Substitutions in a minibinder against mycobacterial leucyl aminopeptidase

The target is leucyl aminopeptidase from Mycobacterium.

Target sequence: MDAEERGADPSVIHGMEMLCSSYLELRPQDRVLILYSDELEGEHDQGLLEVLRARIDDGAADVELKPADYLDDCVPADRDVLLLVSMVSSPHRGKVLEYLESAAGRTRVFRLFNFSAELFRLALAMERQALDSLNSSIIAAAKATRDIHVTNGFGTDLHIRPLEDGGWTNSCGYFGGQFPGILPPGEVNTYTPHVTGTFVADGALNSSFGFPGDPRLADHPVTLEITDSTVTGASCADPLIAGILNNFFEVENADRVGEVGFGTNEGITEWVDFVSHINERHAGLHLGLGSPTQPKTKVGWTAPLHLDLILDDCSIWFDNALVFADGRWDRGALRSLNPDPAAVSKMVDVLHVDAV

Starting binder sequence: MSIKDPEDRKIVKEEIFKHKGFLIDPHEYYSGVNLADLGVSEEQVNKITKLAVFQFFAYLEIKGITEIDLSEDEIRELINERVRYAFGISN

Predicted starting complex, target first:
């Protein structure tokens, strides 16, 4: 163990091993470039980045660790793997997007959101293929389902009718040739204008516009009343969250459900105290208000903001079958609803999350 | 400035909402792009500016910050950067 690993615990190292083997699928001949956001300049962040670099170096021919401003000098497209680490509030986001476009089809590209010890400890416990299999089964079962019913202990009573020709995103960390692998993995999502009922989020929130406080909702759940995917009422006992909701709903199309999301990462066993995709991958249901996760050409509208509200524990029925309870997906029930998940085309996650 | 006095907080909030300080002109260019060409109206900018202002003062309250060593113009620019970020035109 080198000096850079002395502060890392074994669960973080295990998560990095899972990243390298299951998601990056590193080969000894791979040439790897790691680009990190300017926000990661603190001693702790730099130490964790060096542990990651060293782990990747063990499995690759060459690895470079560079800050995002390296792209100002026009990075060559001769790498086998590109790993993009947390680009939140980076002045180089435009250059990163240009590089992603130029690297398409030549370089295996992965985006790591929420770079932290928690990312590796919590969100990288499941293998990519296990997530892909579960995600594909959920999508296949949902395509055979007319009514999705969701309940929880706080009063959620929600009915969702999937669109017959609706698109689905499978976010299992898979690199899809033209699209980056998105990490942390473990979500499927779709768009439908047919969401109606009471929704009481008791897990956490995640926001494309940031959030100044603790995103966990167990002590002050958010209640929405929803009719045909439009929020008609909202409340929260926390005055900060209530004030944010009031201002958020004044933004055009922010009162519309743009996403029905199912978290599938059953390896995530706790809520983190910062806004993150880690919380969003938590097994169960979340709704995204505002900006849709499916293409504008399919949805017909856009919004500049996206707010995820995530349930902690819930029960999910696909028609008459209970497919989710007690924090776990019932793979047998899903298979019984549609026994041929191989017929479901994989869709790589959309890039809009944290991009713009 | 001090934000402990309720009257001073009211004055600062009113100054923040004044035209020119917290309203990005959609026809102004940033890195070769303007918001009007992207279909963003002044009304949309104002709504996101209100959210950004609300979050700024909520942050100060949560962190217990009662005095700010920033000028009014510096605060305006922080808010405007956040608003531009929502539309994908940040620096």
């Amino acid at each position: 163990m080198d000096a850079e690993e002395r502060g890392a615990d074994p669960s973080v190292i295990h998560g990095m091993e899972m990243l390298c083997s299951s998601y990056l699928e590193l080969r000894p001949q791979d040439r790897v470039l790691i680009l990190y956001s300017d926000e990661l300049e603190g001693e702790h962040d730099q130490g964790l980045l060096e542990v990651l670099r060293a782990r990747i170096d063990d499995g690759a021919a060459d690895v470079e660790l560079k800050p995002a401003d390296y792209l100002d000098d026009c990075v060559p497209a001769d790498r086998d793997v590109l790993l993009l680490v947390s680009m939140v509030s980076s002045p180089h986001r435009g250059k990163v997007l240009e590089y992603l476009e130029s690297a398409a089809g030549r370089t295996r590209v992965f985006r790591l959101f929420n770079f932290s010890a928690e990312l590796f400890r919590l969100a990288l416990a499941m293998e990519r293929q296990a997530l892909d299999s579960l995600n594909s089964s959920i999508i296949a079962a949902a395509k055979a389902t007319r009514d999705i019913h969701v309940t929880n202990g706080f009063g959620t009573d929600l009915h969702i009718r999937p669109l017959e020709d609706g698109g689905w995103t499978n976010s299992c960390g898979y690199f899809g040739g033209q699209f980056p692998g998105i990490l942390p993995p473990g979500e499927v999502n779709t768009y439908t204008p047919h969401v109606t009922g009471t929704f009481v989020a008791d897990g956490a929130l995640n926001s494309s516009f940031g959030f100044p406080g603790d995103p966990r909702l167990a002590d002050h759940p958010v209640t929405l009343e929803i009719t045909d995917s439009t929020v008609t009422g909202a409340s929260c006992a926390d005055p900060l969250i209530a004030g944010i909701l009031n201002n958020f709903f004044e933004v055009e199309n922010a009162d519309r459900v743009g996403e029905v999301g199912f978290g599938t990462n059953e390896g995530i066993t706790e809520w983190v105290d910062f806004v993150s995709h880690i919380n969003e991958r938590h097994a169960g249901l979340h709704l995204g208000l505002g900006s849709p996760t499916q293409p504008k050409t399919k949805v017909g509208w856009t919004a500049p903001l996206h707010l995820d509200l995530i349930l902690d524990d819930c029960s999910i029925w696909f028609d008459n079958a209970l497919v989710f309870a007690d924090g776990r997906w019932d793979r047998g029930a899903l298979r019984s609803l549609n026994p041929d998940p191989a017929a479901v085309s994989k869709m790589v996650d959309v890039l809009h999350v944290d991009a713009v | 400035m001090s934000i402990k006095d309720p009257e001073d907080r009211k004055i600062v909030k009113e100054e923040i909402f004044k035209h020119k300080g917290f309203l990005i002109d959609p026809h102004e260019y940033y890195s070769g792009v303007n918001l009007a060409d992207l279909g963003v109206s002044e009304e949309q900018v104002n709504k996101i500016t209100k959210l950004a202002v609300f979050q700024f003062f909520a942050y100060l309250e949560i962190k217990g910050i009662t005095e700010i060593d920033l000028s009014e113009d510096e605060i305006r620019e922080l808010i405007n950067e956040r608003v531009r970020y929502a539309f994908g035109i940040s620096n």

Nothing here has been assayed; all structures and effects on binding are computed predictions.

Owing to the binder substitutions Q44->Y/A58->Y/G88->F/S90->D, the complex is predicted to weaken greatly. In the starting binder, Q44 on helix 2 rests against target E252, A58 grazes target P212 and L240, and loop residues G88 and S90 make no lasting contact. Three new aromatic rings may be hard to accommodate, but the mutant cannot be placed reliably on the target, so the cause is uncertain.

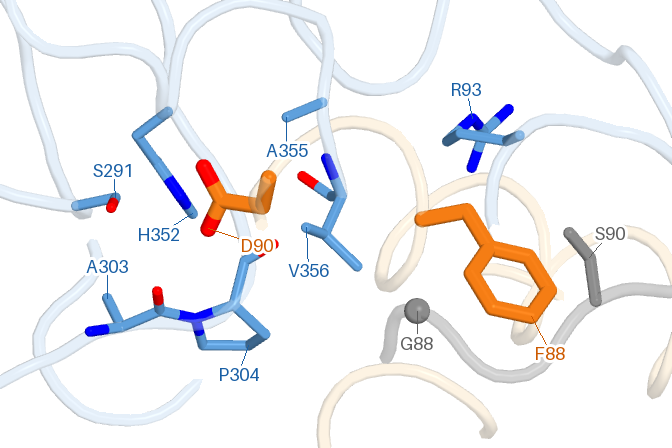
S90->D and G88->F overlaid on the earlier pose near target R93, P304 and V356, with old side chains gray, new ones orange and target residues blue. Throughout, dashed lines are the polar contacts of just the one model drawn; the discussion ignores those that don't recur across predictions.

Engineered into the starting design, Q55->S/I62->N/Y85->Q/N91->Y sharply loosens predicted binding. Binder Q55 originally hydrogen-bonds to the backbone of target F209 and joins binder I62 against target P212, while the other two positions hardly reach the target. No dependable pose emerges. Serine may be too short for that bond, and asparagine offers the proline ring less nonpolar surface.

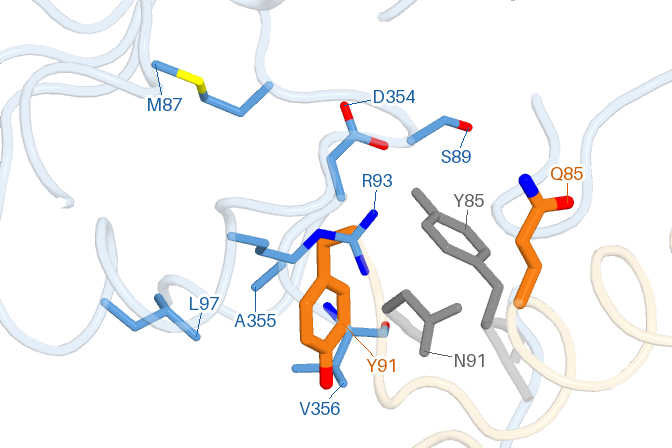
N91->Y and Y85->Q overlaid on the earlier pose near target S89, R93 and D354.

As for L51->P/Q55->R/R82->E, the binder is expected to bind far worse than the starting design. Binder L51 had nestled among target F209, I244 and N247, and binder Q55 and R82 both hydrogen-bonded to the target's F209 backbone. Proline could distort helix 2, and glutamate cannot donate arginine's hydrogen bond, though with no reliable pose both explanations are inferences.

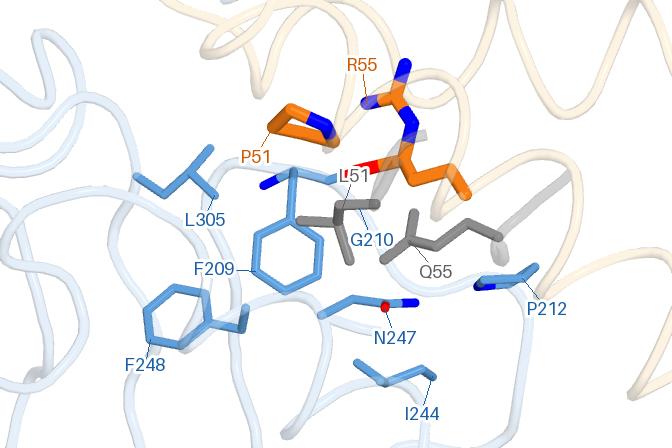
Q55->R and L51->P with target F209, P212, I244 and N247.

For Q44->Y/R82->I/Y85->E/F87->L, the computed verdict is strongly detrimental. On helix 3, the mutant removes the arginine that bonds to target F209 and the ring that lies against target P304. Its placement is unresolved, and no single substitution can be blamed.

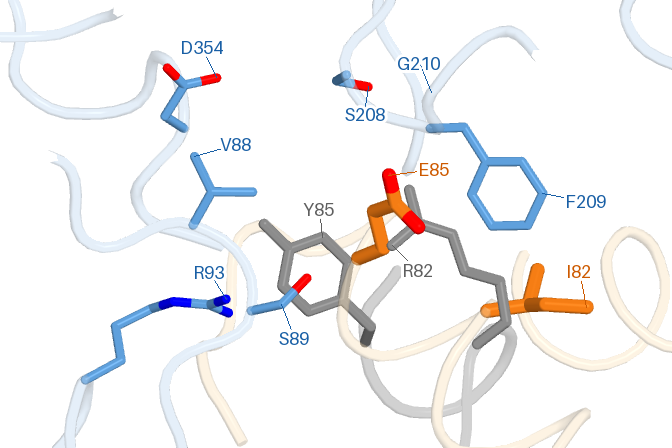
Y85->E and R82->I overlaid on the earlier pose near target V88, S208 and F209.

K47->M/F54->N/A86->V is flagged as probably much looser than the starting design in the predictions. Beforehand, binder K47 hydrogen-bonds to the backbone of target E250, binder F54 covers target G243 and I244, and binder A86 touches target F209. Losing a hydrogen-bond donor and a broad nonpolar face could explain the result, but there is no trustworthy pose to check.

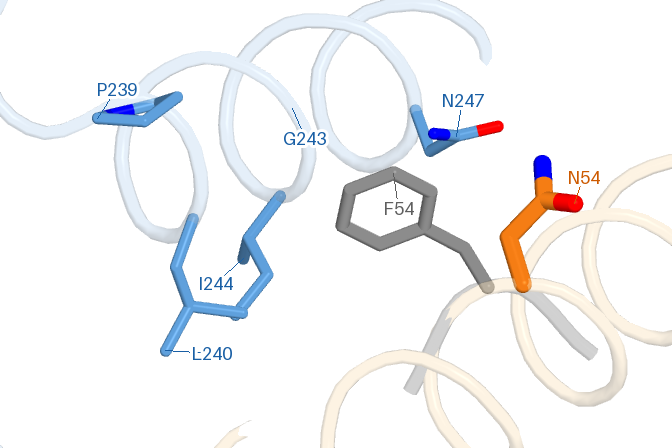
F54->N overlaid on the earlier pose near target G243, I244 and N247.

With K50->L/I62->Q/A86->F/G88->F, the modelled complex weakens severely and has no well-defined arrangement. Leucine cannot keep the salt bridge from binder K50 to target E250, glutamine brings a polar group toward target P212, and phenylalanine at binder position 86 may crowd target F209. The starting sequence remains the best design so far.

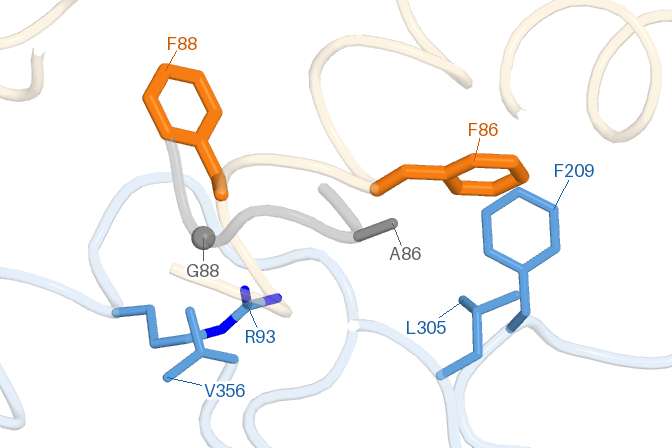
A86->F and G88->F overlaid on the earlier pose near target R93, F209 and L305.

Built into that sequence, P26->Y/Y29->F/R82->F greatly tightens predicted binding. The binder shifts on the target. On helix 1, F29 meets target E39, S89 and S90, where the tyrosine had no stable contact, and binder H27 reaches target F209. Binder L38 takes over from F87 against target P304. Neither Y26 nor F82 of the binder holds a steady contact, so the gain comes despite losing arginine's bond to the target. Recruiting helix 1 is a plausible reason, though no substitution is tested alone. All three are carried forward.

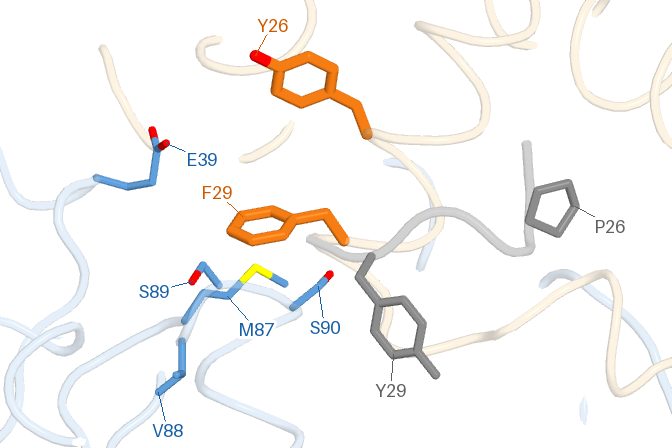
Y29->F and P26->Y near target E39, S89 and S90, with the old binder overlaid on the new pose.

With Y30->K/N34->K/Y85->E, the binder ends up with worse predicted binding than the best design so far. Binder position 30 trades a glancing contact with target E39 for packing against target S208, and position 34 stays out of the interface. Binder Y85 had settled against target P212, whereas E85 only brushes target F211. The lost aromatic packing may outweigh the gains, which include binder F29 against target R93.

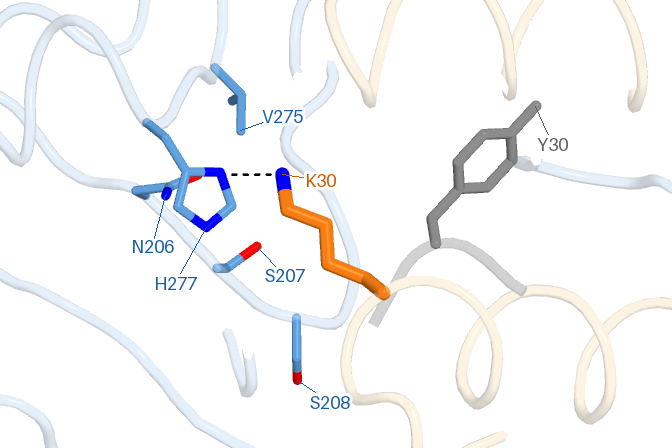
Y30->K near target N206, S208 and H277, with the old binder overlaid on the new pose.

The predicted verdict on Y59->E/Y85->M/F87->S/N91->V is heavily unfavorable. Binder Y85 had lain against target P212, and binder F87 along target S208, F209 and G210. Neither replacement keeps a steady contact. The pose moves, and binder A86 loses its backbone hydrogen bond with target F211. Binder E59 does reach target P212, but this apparently cannot offset the disengagement of helix 3.

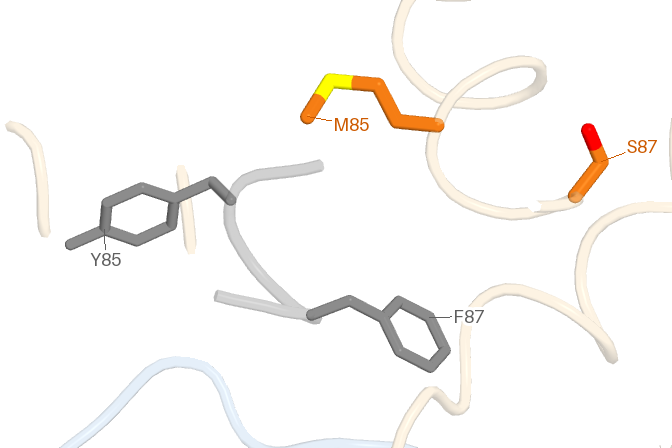
F87->S and Y85->M with the old binder overlaid on the new pose and no target residue near enough to draw.

The prediction flags H27->D/F29->L/L38->F/Q44->F as probably far looser than the best design so far. All four binder positions were in contact: H27 with target F209, F29 with target E39, S89 and S90, L38 with target P304, and Q44 with target V251 and E252. Disturbing so many footholds, including putting a charge beside a nonpolar ring, may be why no convincing pose appears.

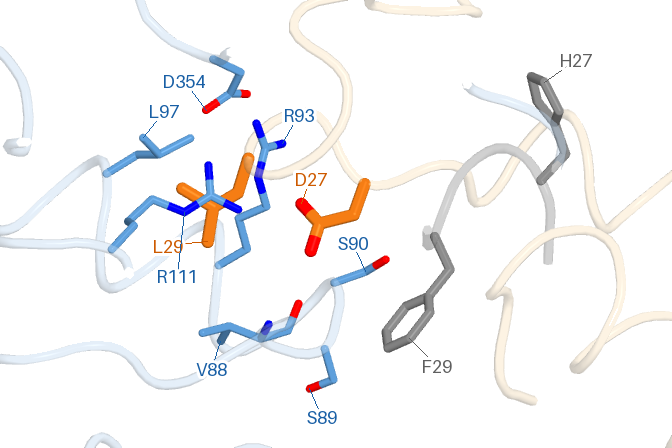
F29->L and H27->D overlaid on the earlier pose near target S89, S90 and R93.

Owing to K20->L/E28->L/Y30->K/Q55->T, the complex is predicted to strengthen. The pose shifts again. Binder L28 finds a hydrophobic partner in target L97, where glutamate had none, binder K30 forms a salt bridge with target E280, and binder L20 skims target G210. Binder T55 gives up glutamine's hydrogen bond to target F209 but fits against target G210 and I244. Binder F17 and H19 also join the interface, suggesting that fuller use of helix 1 drives the gain. Y30->K also appeared in a losing mutant, so any benefit probably depends on its surroundings. All four substitutions are kept.

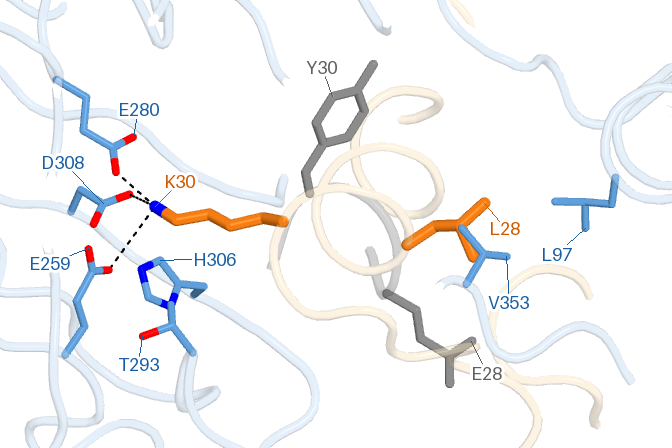
Y30->K and E28->L near target L97, E259 and E280, with the old binder overlaid on the new pose.

Introduced into the best design so far, D37->H/Q44->N/T55->H loosens predicted binding. Binder position 37 still only grazes target D354, and binder N44 hydrogen-bonds to target E252 but loses glutamine's packing. Binder H55 gains hydrogen bonds to the backbone of target F209 and F211. Meanwhile, binder H19 leaves target G210 and F211, and binder F22 leaves target F113. The larger histidine may compete with helix 1 for the same target loop.

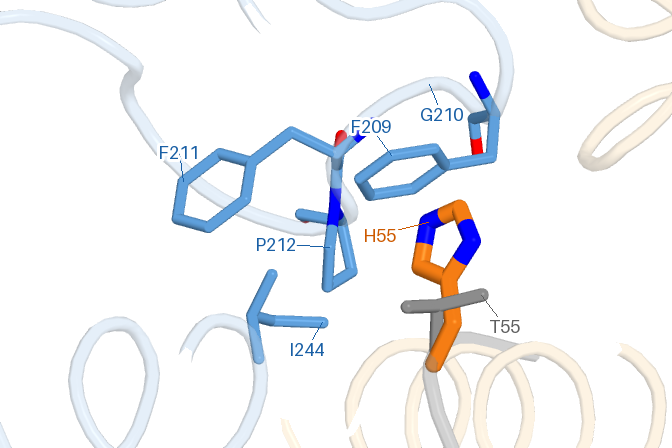
T55->H with target F209, G210, F211, P212 and I244.

As for L20->R/Q44->M/Y59->I/A86->G, the binder is expected to bind much worse, and it finds no reliable placement. Methionine lacks the amide of binder Q44, which hydrogen-bonded to the backbone of target E252, and isoleucine removes the ring beside target P212. Binder L20 and A86 had only marginal contacts, though glycine could destabilize helix 3.

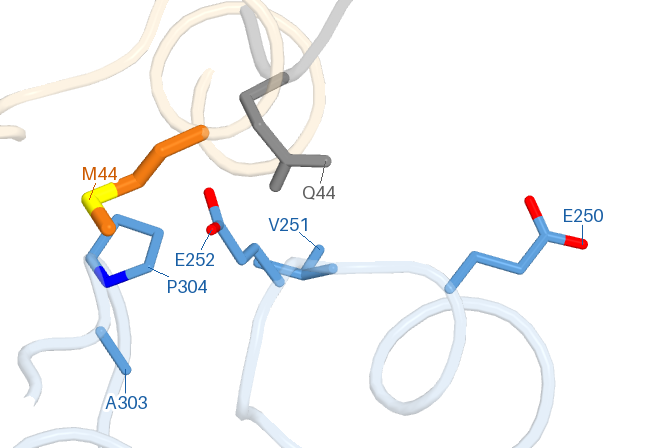
Q44->M overlaid on the earlier pose near target V251, E252 and P304.

The best design overall carries K20->L/P26->Y/E28->L/Y29->F/Y30->K/Q55->T/R82->F. It is predicted to bind far better than the start, with a confidently modelled interface.

Final binder sequence: MSIKDPEDRKIVKEEIFKHLGFLIDYHLFKSGVNLADLGVSEEQVNKITKLAVFTFFAYLEIKGITEIDLSEDEIRELINEFVRYAFGISN

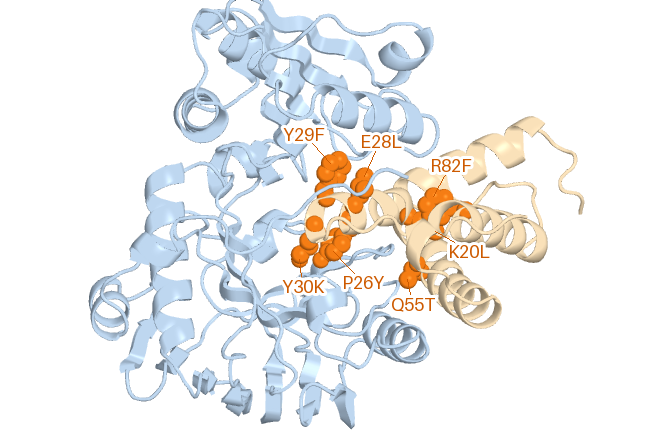
The final complex, with the target pale blue, the binder pale orange and the substituted side chains as orange spheres.

The predictions favor a binder that engages this target with both helix 1 and helix 2. On helix 1, they favor aromatic and aliphatic side chains: F22 against target M87 and F113, L28 against target L97, and F29 among target L84, V88, L100 and F113. Polar groups there have matching partners, with binder Y26 hydrogen-bonding to target H306 and D308, and binder D25 and K30 pairing with target R111 and E280, respectively.

On helix 2, the favored pattern is a largely nonpolar face of I48, L51, F54, Y59 and I62 over target P304, F209, I244 and P212. It is accompanied by a compact residue at binder position 55, a glutamine at 44 for target E252 and a lysine at 50 for target E250. The predictions argue against proline within helix 2, polar replacements on that face, removing the binder's rings at 85 and 87, and adding hydrogen bonds at the expense of helix 1 packing. Since every mutant combines several substitutions, these preferences for individual positions remain inferences.